# Recognition of a Planctomycetota RNA-binding protein by a nanobody

The target was an RNA-binding protein from a Planctomycetota bacterium, possibly a single domain of it.

Target sequence: MAGSNEISRRDGLTLAQAVKAAGLAETGGQGKFIIREGQIRVNGVPETKPGAQLKVGDRIAMDGEPEWIVTE

Starting nanobody, numbered sequentially along the chain: QVQLVESGGGVVQPGRSLRLSCAASGSTFNIFRMGWYRQAPGKQRELVASISSSGSITNYADSVKGRFTISRDNSKNTMYLQMNSLKPEDTAVYYCYAWQLLLSGGRYTGLERYWGQGTQVTVSS

Structure prediction before any mutation:
């Protein structure tokens, strides 16, 4: 059972921003590659658009990593 | 090619501490995202803790939060799990896990994942 990880949405949050904030990528380029490869699921469904806007309650997952949740 | 080797497991009484190490070797010039998983008999492998490539972002399973600390020393290509206040429920094989992006000609070409062989931790009276 994974522990909670949270990323604040604030004024807006793209998937690319969230992936970097979660430490799944060190650079924007790494994050975009991971997303475009289909490595990231949002609410259980692969999302390949790095610019996809996230909303409060969205769950971000990658195989072998903890799940992250978008918060206020 | 990367190999991950865990060490530091053993048999201890409840309330005691253990420190696990995971040494990465092989093509280790790239920094990896790393973590610890565990698997108890008859249960699914579960994430225990993870740490970003730089060491600045950590995450823990709720069941270990406040008791376990993940850290890494990138100069030694080694990750650690300090396990305090151990409980019988922590009994499991603990696995080191890592992944990295592959580069070729300045472009990312893939992602590789690596697992260690596991080290047994047994917490029993």
């Amino acid at each position: 059972m994974a522990g909670s990880n949270e990323i604040s949405r604030r004024d807006g949050l793209t998937l690319a921003q969230a992936v970097k904030a979660a430490g799944l990528a060190e650079t924007g380029g790494q994050g975009k590659f991971i997303i475009r490869e289909g490595q990231i699921r949002v609410n259980g469904v692969p999302e390949t658009k790095p610019g996809a806007q996230l909303k409060v309650g969205d769950r971000i997952a990658m195989d072998g990593e903890p799940e992250w949740i978008v918060t206020e | 090619q990367v190999q991950l080797v865990e060490s530091g497991g053993g048999v201890v009484q409840p309330g005691r501490s253990l420190r696990l190490s995971c040494a990465a070797s092989g093509s280790t010039f790239n920094i990896f995202r790393m973590g610890w998983y565990r698997q108890a008999p008859g249960k699914q492998r579960e994430l225990v803790a993870s740490i970003s490539s730089s060491g600045s972002i950590t995450n823990y399973a709720d069941s270990v939060k406040g008791r376990f600390t993940i850290s890494r020393d990138n100069s030694k290509n080694t990750m650690y799990l300090q396990m305090n206040s151990l409980k019988p429920e922590d009994t499991a094989v603990y696995y080191c896990y890592a992944w990295q992006l592959l580069l070729s000609g300045g472009r990312y070409t893939g992602l590789e994942r690596y697992w260690g062989q596991g080290t047994q931790v047994t917490v029993s009276s």

Every structure and binding effect described here was predicted by computation, not measured.

## Arg33 and the CDR3 side chains

The first candidate combined R33S, S52N, Y97Q and G110P, and I'd call it a heavy loser for predicted binding. In the starting design, the initial reference, Arg33 formed a salt bridge with target Glu65 and hydrogen bonds to the backbone of target Ala22 and Gly23. Binder Tyr97 bonded to the backbone of target Asp63, Ser52 lay against target Gly23, and Gly110 grazed target Phe33. The variant could not be placed reliably, and no single mutation could be blamed.

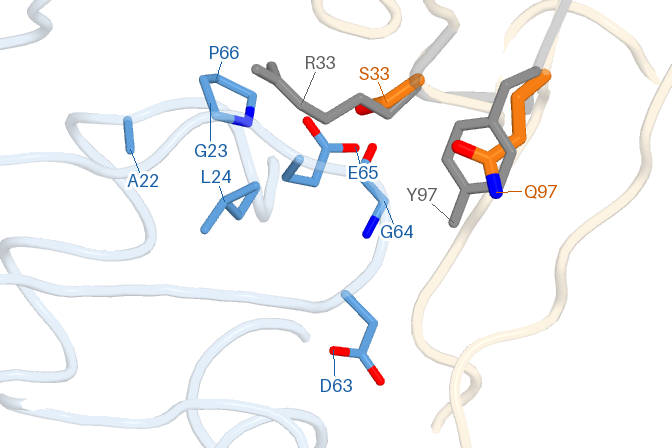
R33S and Y97Q are overlaid on the reference pose near target Ala22, Gly23, Asp63 and Glu65, with old side chains gray, new ones orange and target residues blue. Dashes in these pictures mark polar contacts in a single prediction; the text follows the consensus of the predictions, so the two can differ.

Predicted affinity for the L101G variant fell sharply. Leu101, in CDR3, had rested against Gln30, Phe33 and Ile34 on a target helix, and with glycine no dependable binding mode emerged. Removing the side chain probably uncovered this largely hydrophobic patch and may also have loosened the loop.

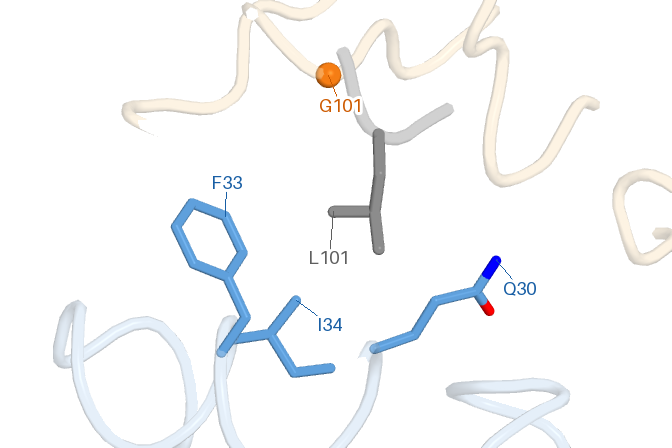
L101G is shown with target Gln30, Phe33 and Ile34.

Our model suggested that L111S hindered recognition of the target. Leu111, further along CDR3, had leaned on target Gln39, while the serine variant's placement was uncertain. In these surroundings, a small polar group apparently did not make up for the leucine's packing.

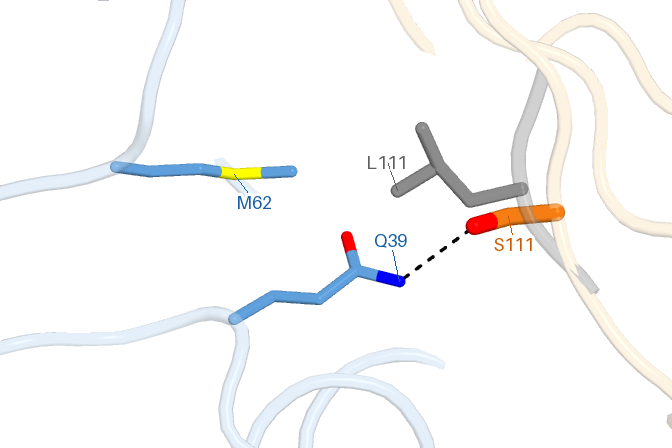
L111S is shown with target Gln39 and Met62.

In silico, the R33H variant's affinity declined steeply relative to the reference. The CDR1 arginine had reached both the target backbone and the carboxylate of target Glu65. Histidine is shorter and mostly uncharged, so it presumably could not do both jobs, although there was no trustworthy complex to inspect.

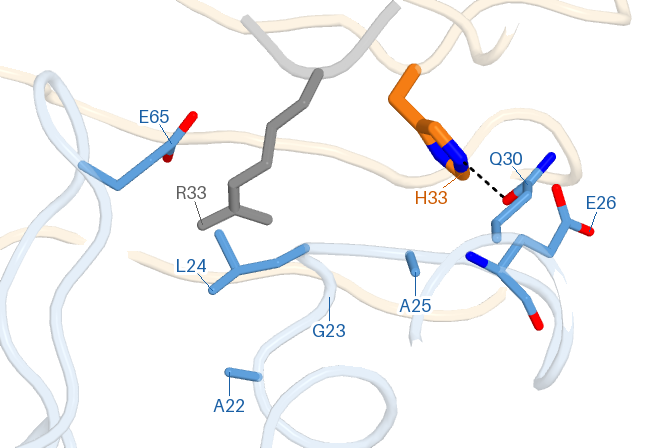
R33H is shown with target Ala22, Gly23, Leu24 and Glu65.

The computed verdict on L111R was strongly detrimental. Arginine replaced the leucine beside target Gln39, and the nanobody no longer had a well-defined position. A long, charged side chain may have been hard to accommodate there, since it fared even worse than serine.

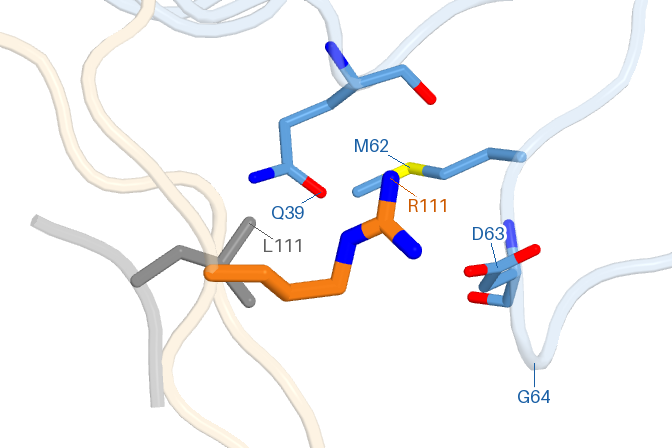
L111R is overlaid on the reference pose near target Gln39, Met62 and Asp63.

It seemed from the prediction that the Y97Q variant bound far less strongly than the reference. Tyr97, at the base of CDR3, had bonded to the backbone of target Asp63 and lain against target Gly64. Glutamine can also form hydrogen bonds but lacks the ring and its reach, which may explain why no convincing complex formed in this background. This mutation alone was thus enough to produce a large loss like that of the first candidate.

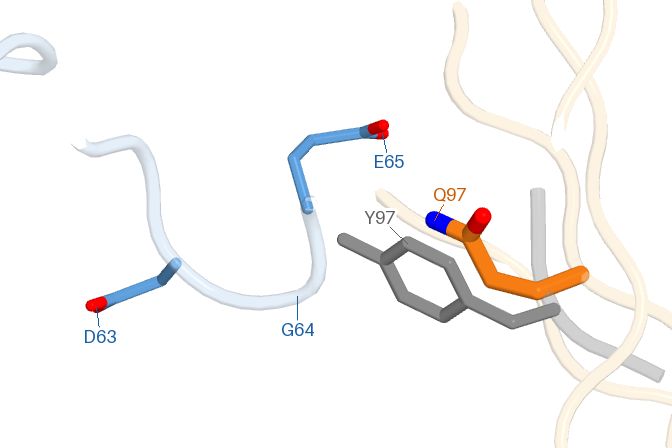
Y97Q is shown with target Asp63, Gly64 and Glu65.

I'd call the combination of S50E, L101E, Y108R and T109H a loser for predicted binding, by a wide margin. Binder Leu101 and Tyr108 had covered target Gln30 and Phe33, whereas Ser50 only brushed target Glu65 and Pro66, and Thr109 target Phe33. No reliable arrangement was found. Charges against the hydrophobic helix face and repulsion between binder Glu50 and target Glu65 were both plausible causes, but could not be separated.

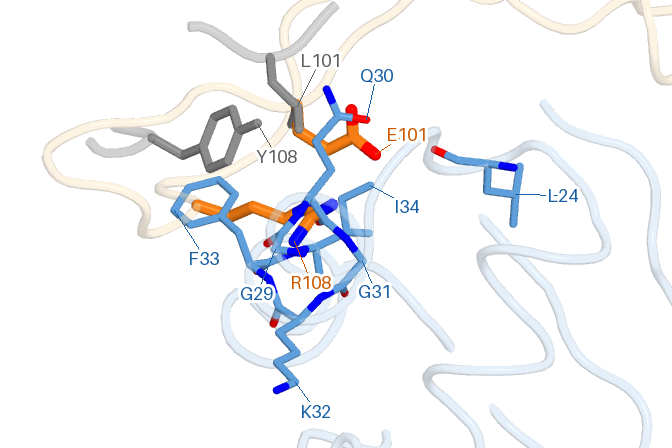
Y108R and L101E are overlaid on the reference pose near target Gln30, Phe33 and Ile34.

## CDR1 and CDR2 around target Gly23

Predicted affinity for the S52R variant stayed about the same. Like the CDR2 serine, arginine touched target Gly23, and it added a hydrogen bond to that residue's backbone. However, the nanobody shifted, so that its Arg33 lost packing against target Gly23 and its Ile57 against target Ala22 and Trp68. Gain and losses apparently cancelled, and the starting design remained the reference.

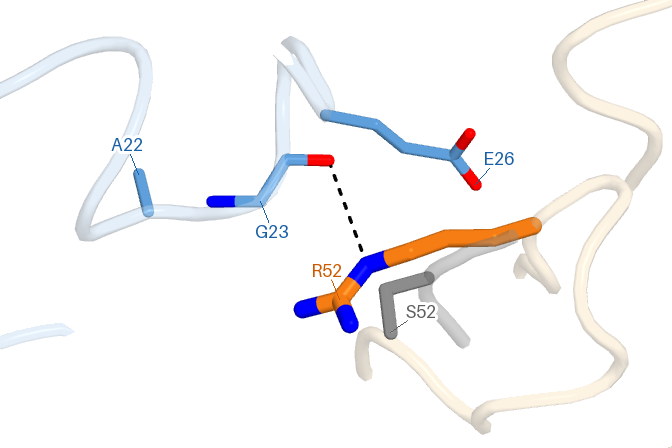
S52R is shown with target Ala22, Gly23 and Glu26.

Our model suggested that F32I enhanced recognition. Phe32, in CDR1, had made no lasting contact, and isoleucine only grazed target Gly23, Leu24, Gln30 and Ile34. Elsewhere, binder Ser53 gained a hydrogen bond to target Glu26, and binder Tyr97 traded packing against target Gly64 for packing and a hydrogen bond with Glu65. Binder Arg33 and Asn59 lost packing against target Leu24 and Asn5, respectively. The benefit was probably indirect, with the smaller side chain letting the interface resettle. This variant became the reference.

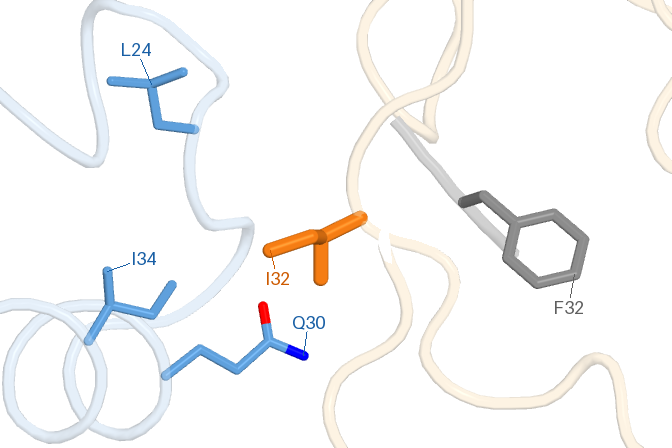
F32I is shown with target Leu24, Gln30 and Ile34.

In silico, the R33K variant's affinity declined relative to the new reference. Lysine bonded to the backbone of target Ala22 and Gly23 and still touched Glu65, but the salt bridge disappeared, as did a hydrogen bond from binder Ser50 to that glutamate. Positive charge alone seemed insufficient without arginine's broad, branched tip.

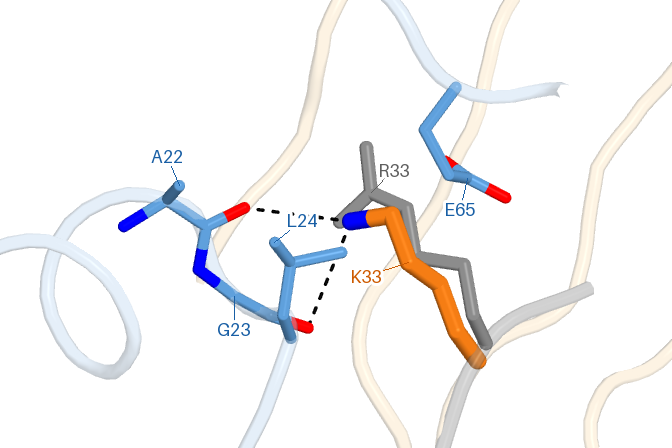
R33K is shown with target Ala22, Gly23, Leu24 and Glu65.

For R33G, the computed verdict was detrimental. Glycine kept no persistent contact, giving up the bond to target Gly23 and the salt bridge to target Glu65. Binder Ser50 again lost its bond to that glutamate, suggesting that arginine helped hold the carboxylate in place for a second partner.

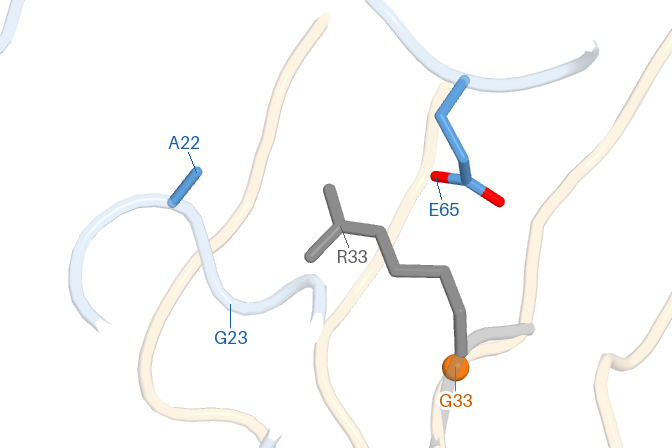
R33G is shown with target Ala22, Gly23 and Glu65.

## The target's Phe33 helix and neighbouring Glu26

The Y108D variant seemed, as modelled, to bind much less strongly than the reference. The CDR3 tyrosine had lain against target Gln30 and Phe33, and with aspartate the nanobody could not be positioned with confidence. A short carboxylate, costly to remove from water, was probably a poor substitute for an aromatic ring on this surface.

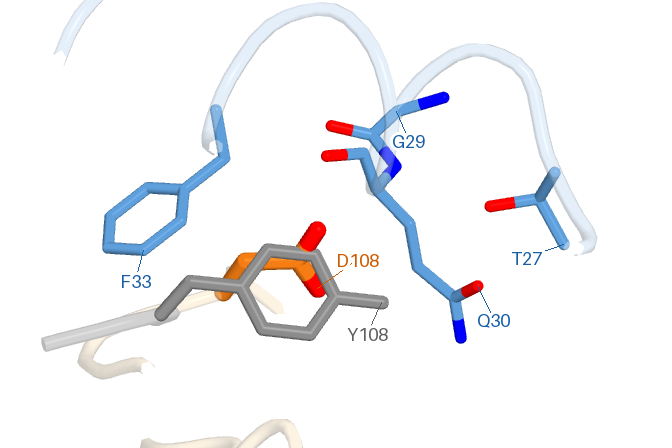
Y108D is shown with target Gly29, Gln30 and Phe33.

I'd call S53G a winner for predicted binding. The CDR2 serine had touched and hydrogen-bonded to target Glu26. Glycine bonded to it through the backbone instead, and the backbone of binder Ser54 joined in, while binder Arg113 gained a salt bridge with target Asp63. Glycine's flexibility may have helped the loop turn its amide groups toward Glu26. The mutation joined F32I in the reference.

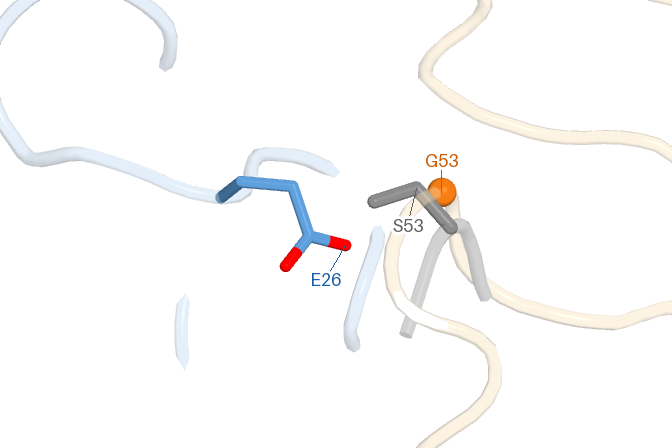
S53G is shown with target Glu26.

## The surfaces around target Met62 and Trp68

Predicted affinity for the W99F variant went down. Phenylalanine kept the CDR3 tryptophan's contact with target Met62 and added one with Glu65. However, binder Tyr97 stopped packing against that glutamate, and binder Arg113 lost its salt bridge to target Asp63. The cost appeared to lie in how the smaller ring fitted with these neighbours.

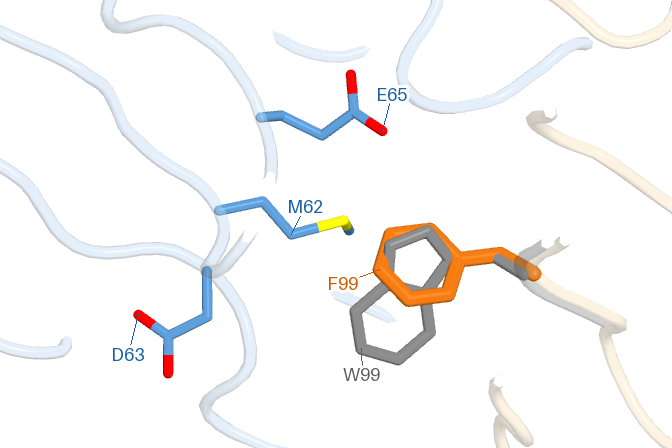
W99F is shown with target Met62, Asp63 and Glu65.

Our model suggested that G53D, Y97L, W99E and L111I together severely hindered recognition. The original residues had engaged target Glu26, Glu65, Met62 and Gln39, respectively, and the variant had no credible placement. Two new carboxylates facing an already acidic surface could have been repelled, although no mutation's share was isolated.

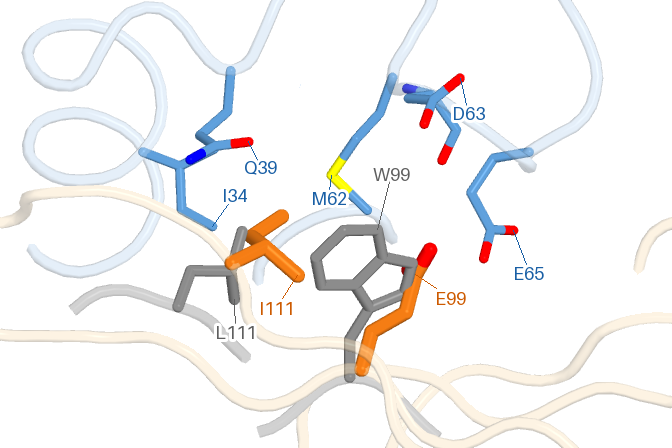
L111I and W99E are overlaid on the reference pose near target Ile34, Gln39, Met62 and Glu65.

In silico, the I57S variant's affinity dropped far below that of the reference. Ile57, in CDR2, had nestled against target Ala22, Gly23 and Trp68. Serine offered only a hydrogen bond to the backbone of target Ala22, apparently poor compensation for the lost nonpolar contact.

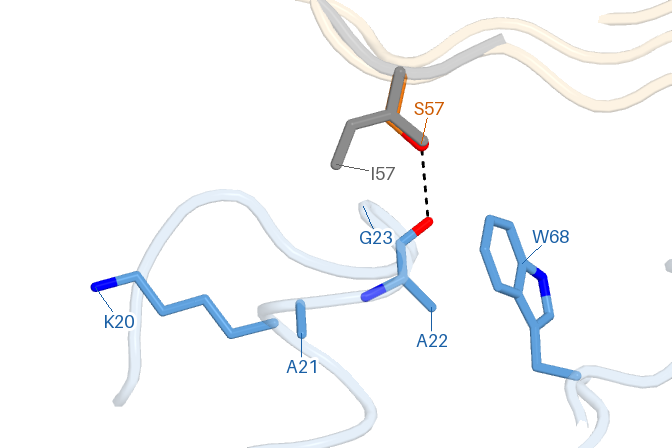
I57S is shown with target Ala22, Gly23 and Trp68.

## Along the CDR3 loop

The computed verdict on Y97K, W99F, L111S and E112K together was beneficial. Binder Phe99 touched target Ile34, Gln39 and Met62, where tryptophan had touched only Met62. Ser111 replaced leucine's packing with hydrogen bonds to target Glu37 and Gln39. Lys97 gave up tyrosine's hold on target Glu65 and merely skimmed Asp63, while binder position 112 made no stable contact before or after.

Elsewhere, binder Leu101 gained packing against target Ile34, Arg113 exchanged its salt bridge with target Asp63 for a hydrogen bond to Gln39, and Arg33 lost packing against target Glu65. W99F and L111S had each been unfavorable alone, so their effects probably depended on context. The added positive charge may also have suited the acidic surface. No mutation could be credited individually, and all four passed into the reference.

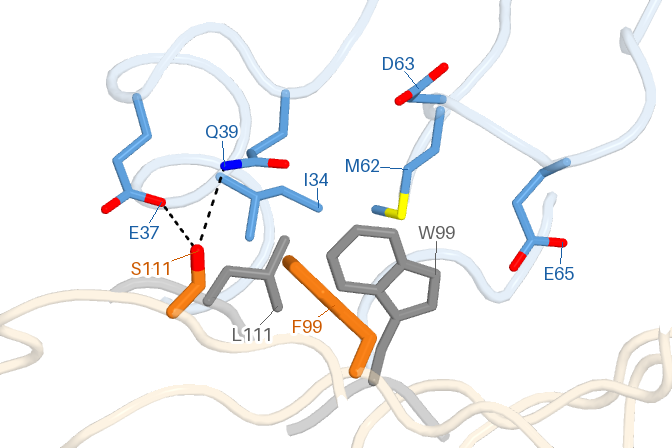
W99F and L111S are shown with target Ile34, Glu37, Gln39 and Met62.

It seemed from the prediction that the L103Q variant bound more strongly than the reference, and the mutation was kept. Neither leucine nor glutamine at this CDR3 position touched the target consistently, so the contacts did not explain the gain.

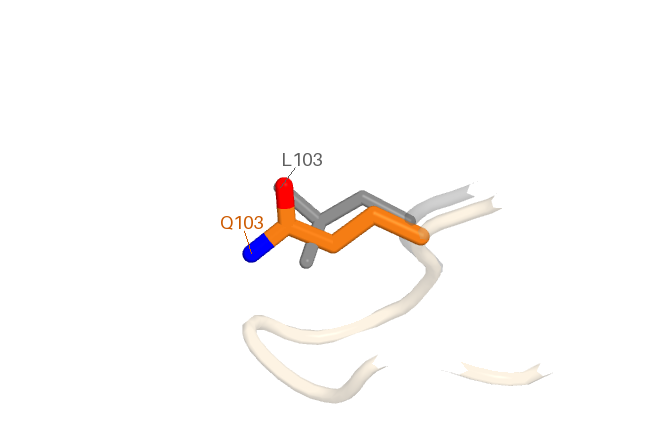
L103Q is shown with no target residue close enough to be drawn.

## The interface as a whole

The best design carried F32I, S53G, Y97K, W99F, L103Q, L111S and E112K. It was predicted to bind far better than the starting nanobody, with a confidently modelled interface.

Final sequence: QVQLVESGGGVVQPGRSLRLSCAASGSTFNIIRMGWYRQAPGKQRELVASISGSGSITNYADSVKGRFTISRDNSKNTMYLQMNSLKPEDTAVYYCKAFQLLQSGGRYTGSKRYWGQGTQVTVSS

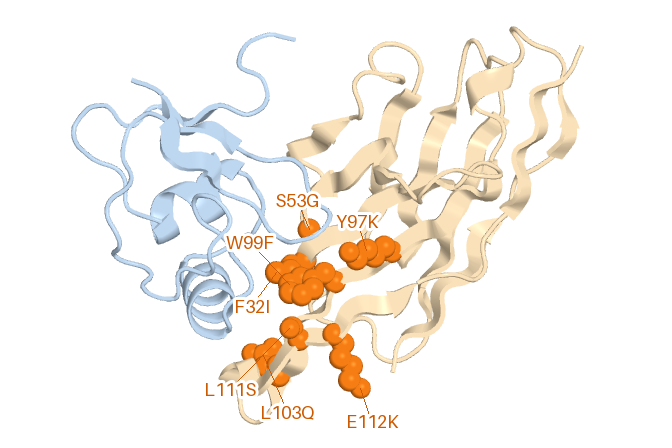
The final complex is shown with the target pale blue, the binder pale orange and the side chains that differ from the start as orange spheres.

The predictions favored arginine at binder position 33, linking the backbone of target Gly23 to Glu65, with binder Ser50 bonding to the same glutamate. They favored glycine at position 53, where the CDR2 backbone met target Glu26. Nonpolar contact came from binder Leu101 and Tyr108 on the helix around target Phe33, and from binder Ile57 beside target Ala22 and Trp68. Binder Tyr37, Leu47 and Asn59 added contacts around target Gly64 and Pro66 but were never varied.

Near target Met62 and Gln39, the predictions favored an aromatic ring at binder position 99, and preferred Phe99 and hydrogen-bonding Ser111 only as part of a set with Lys97 and Lys112. Binder Ile32 and Gln103 helped despite little or no direct contact. The changes to avoid, by these predictions, were replacing Arg33, even with lysine, putting small or charged residues in place of Ile57, Leu101 or Tyr108, introducing Y97Q or L111R, and making W99F or L111S alone.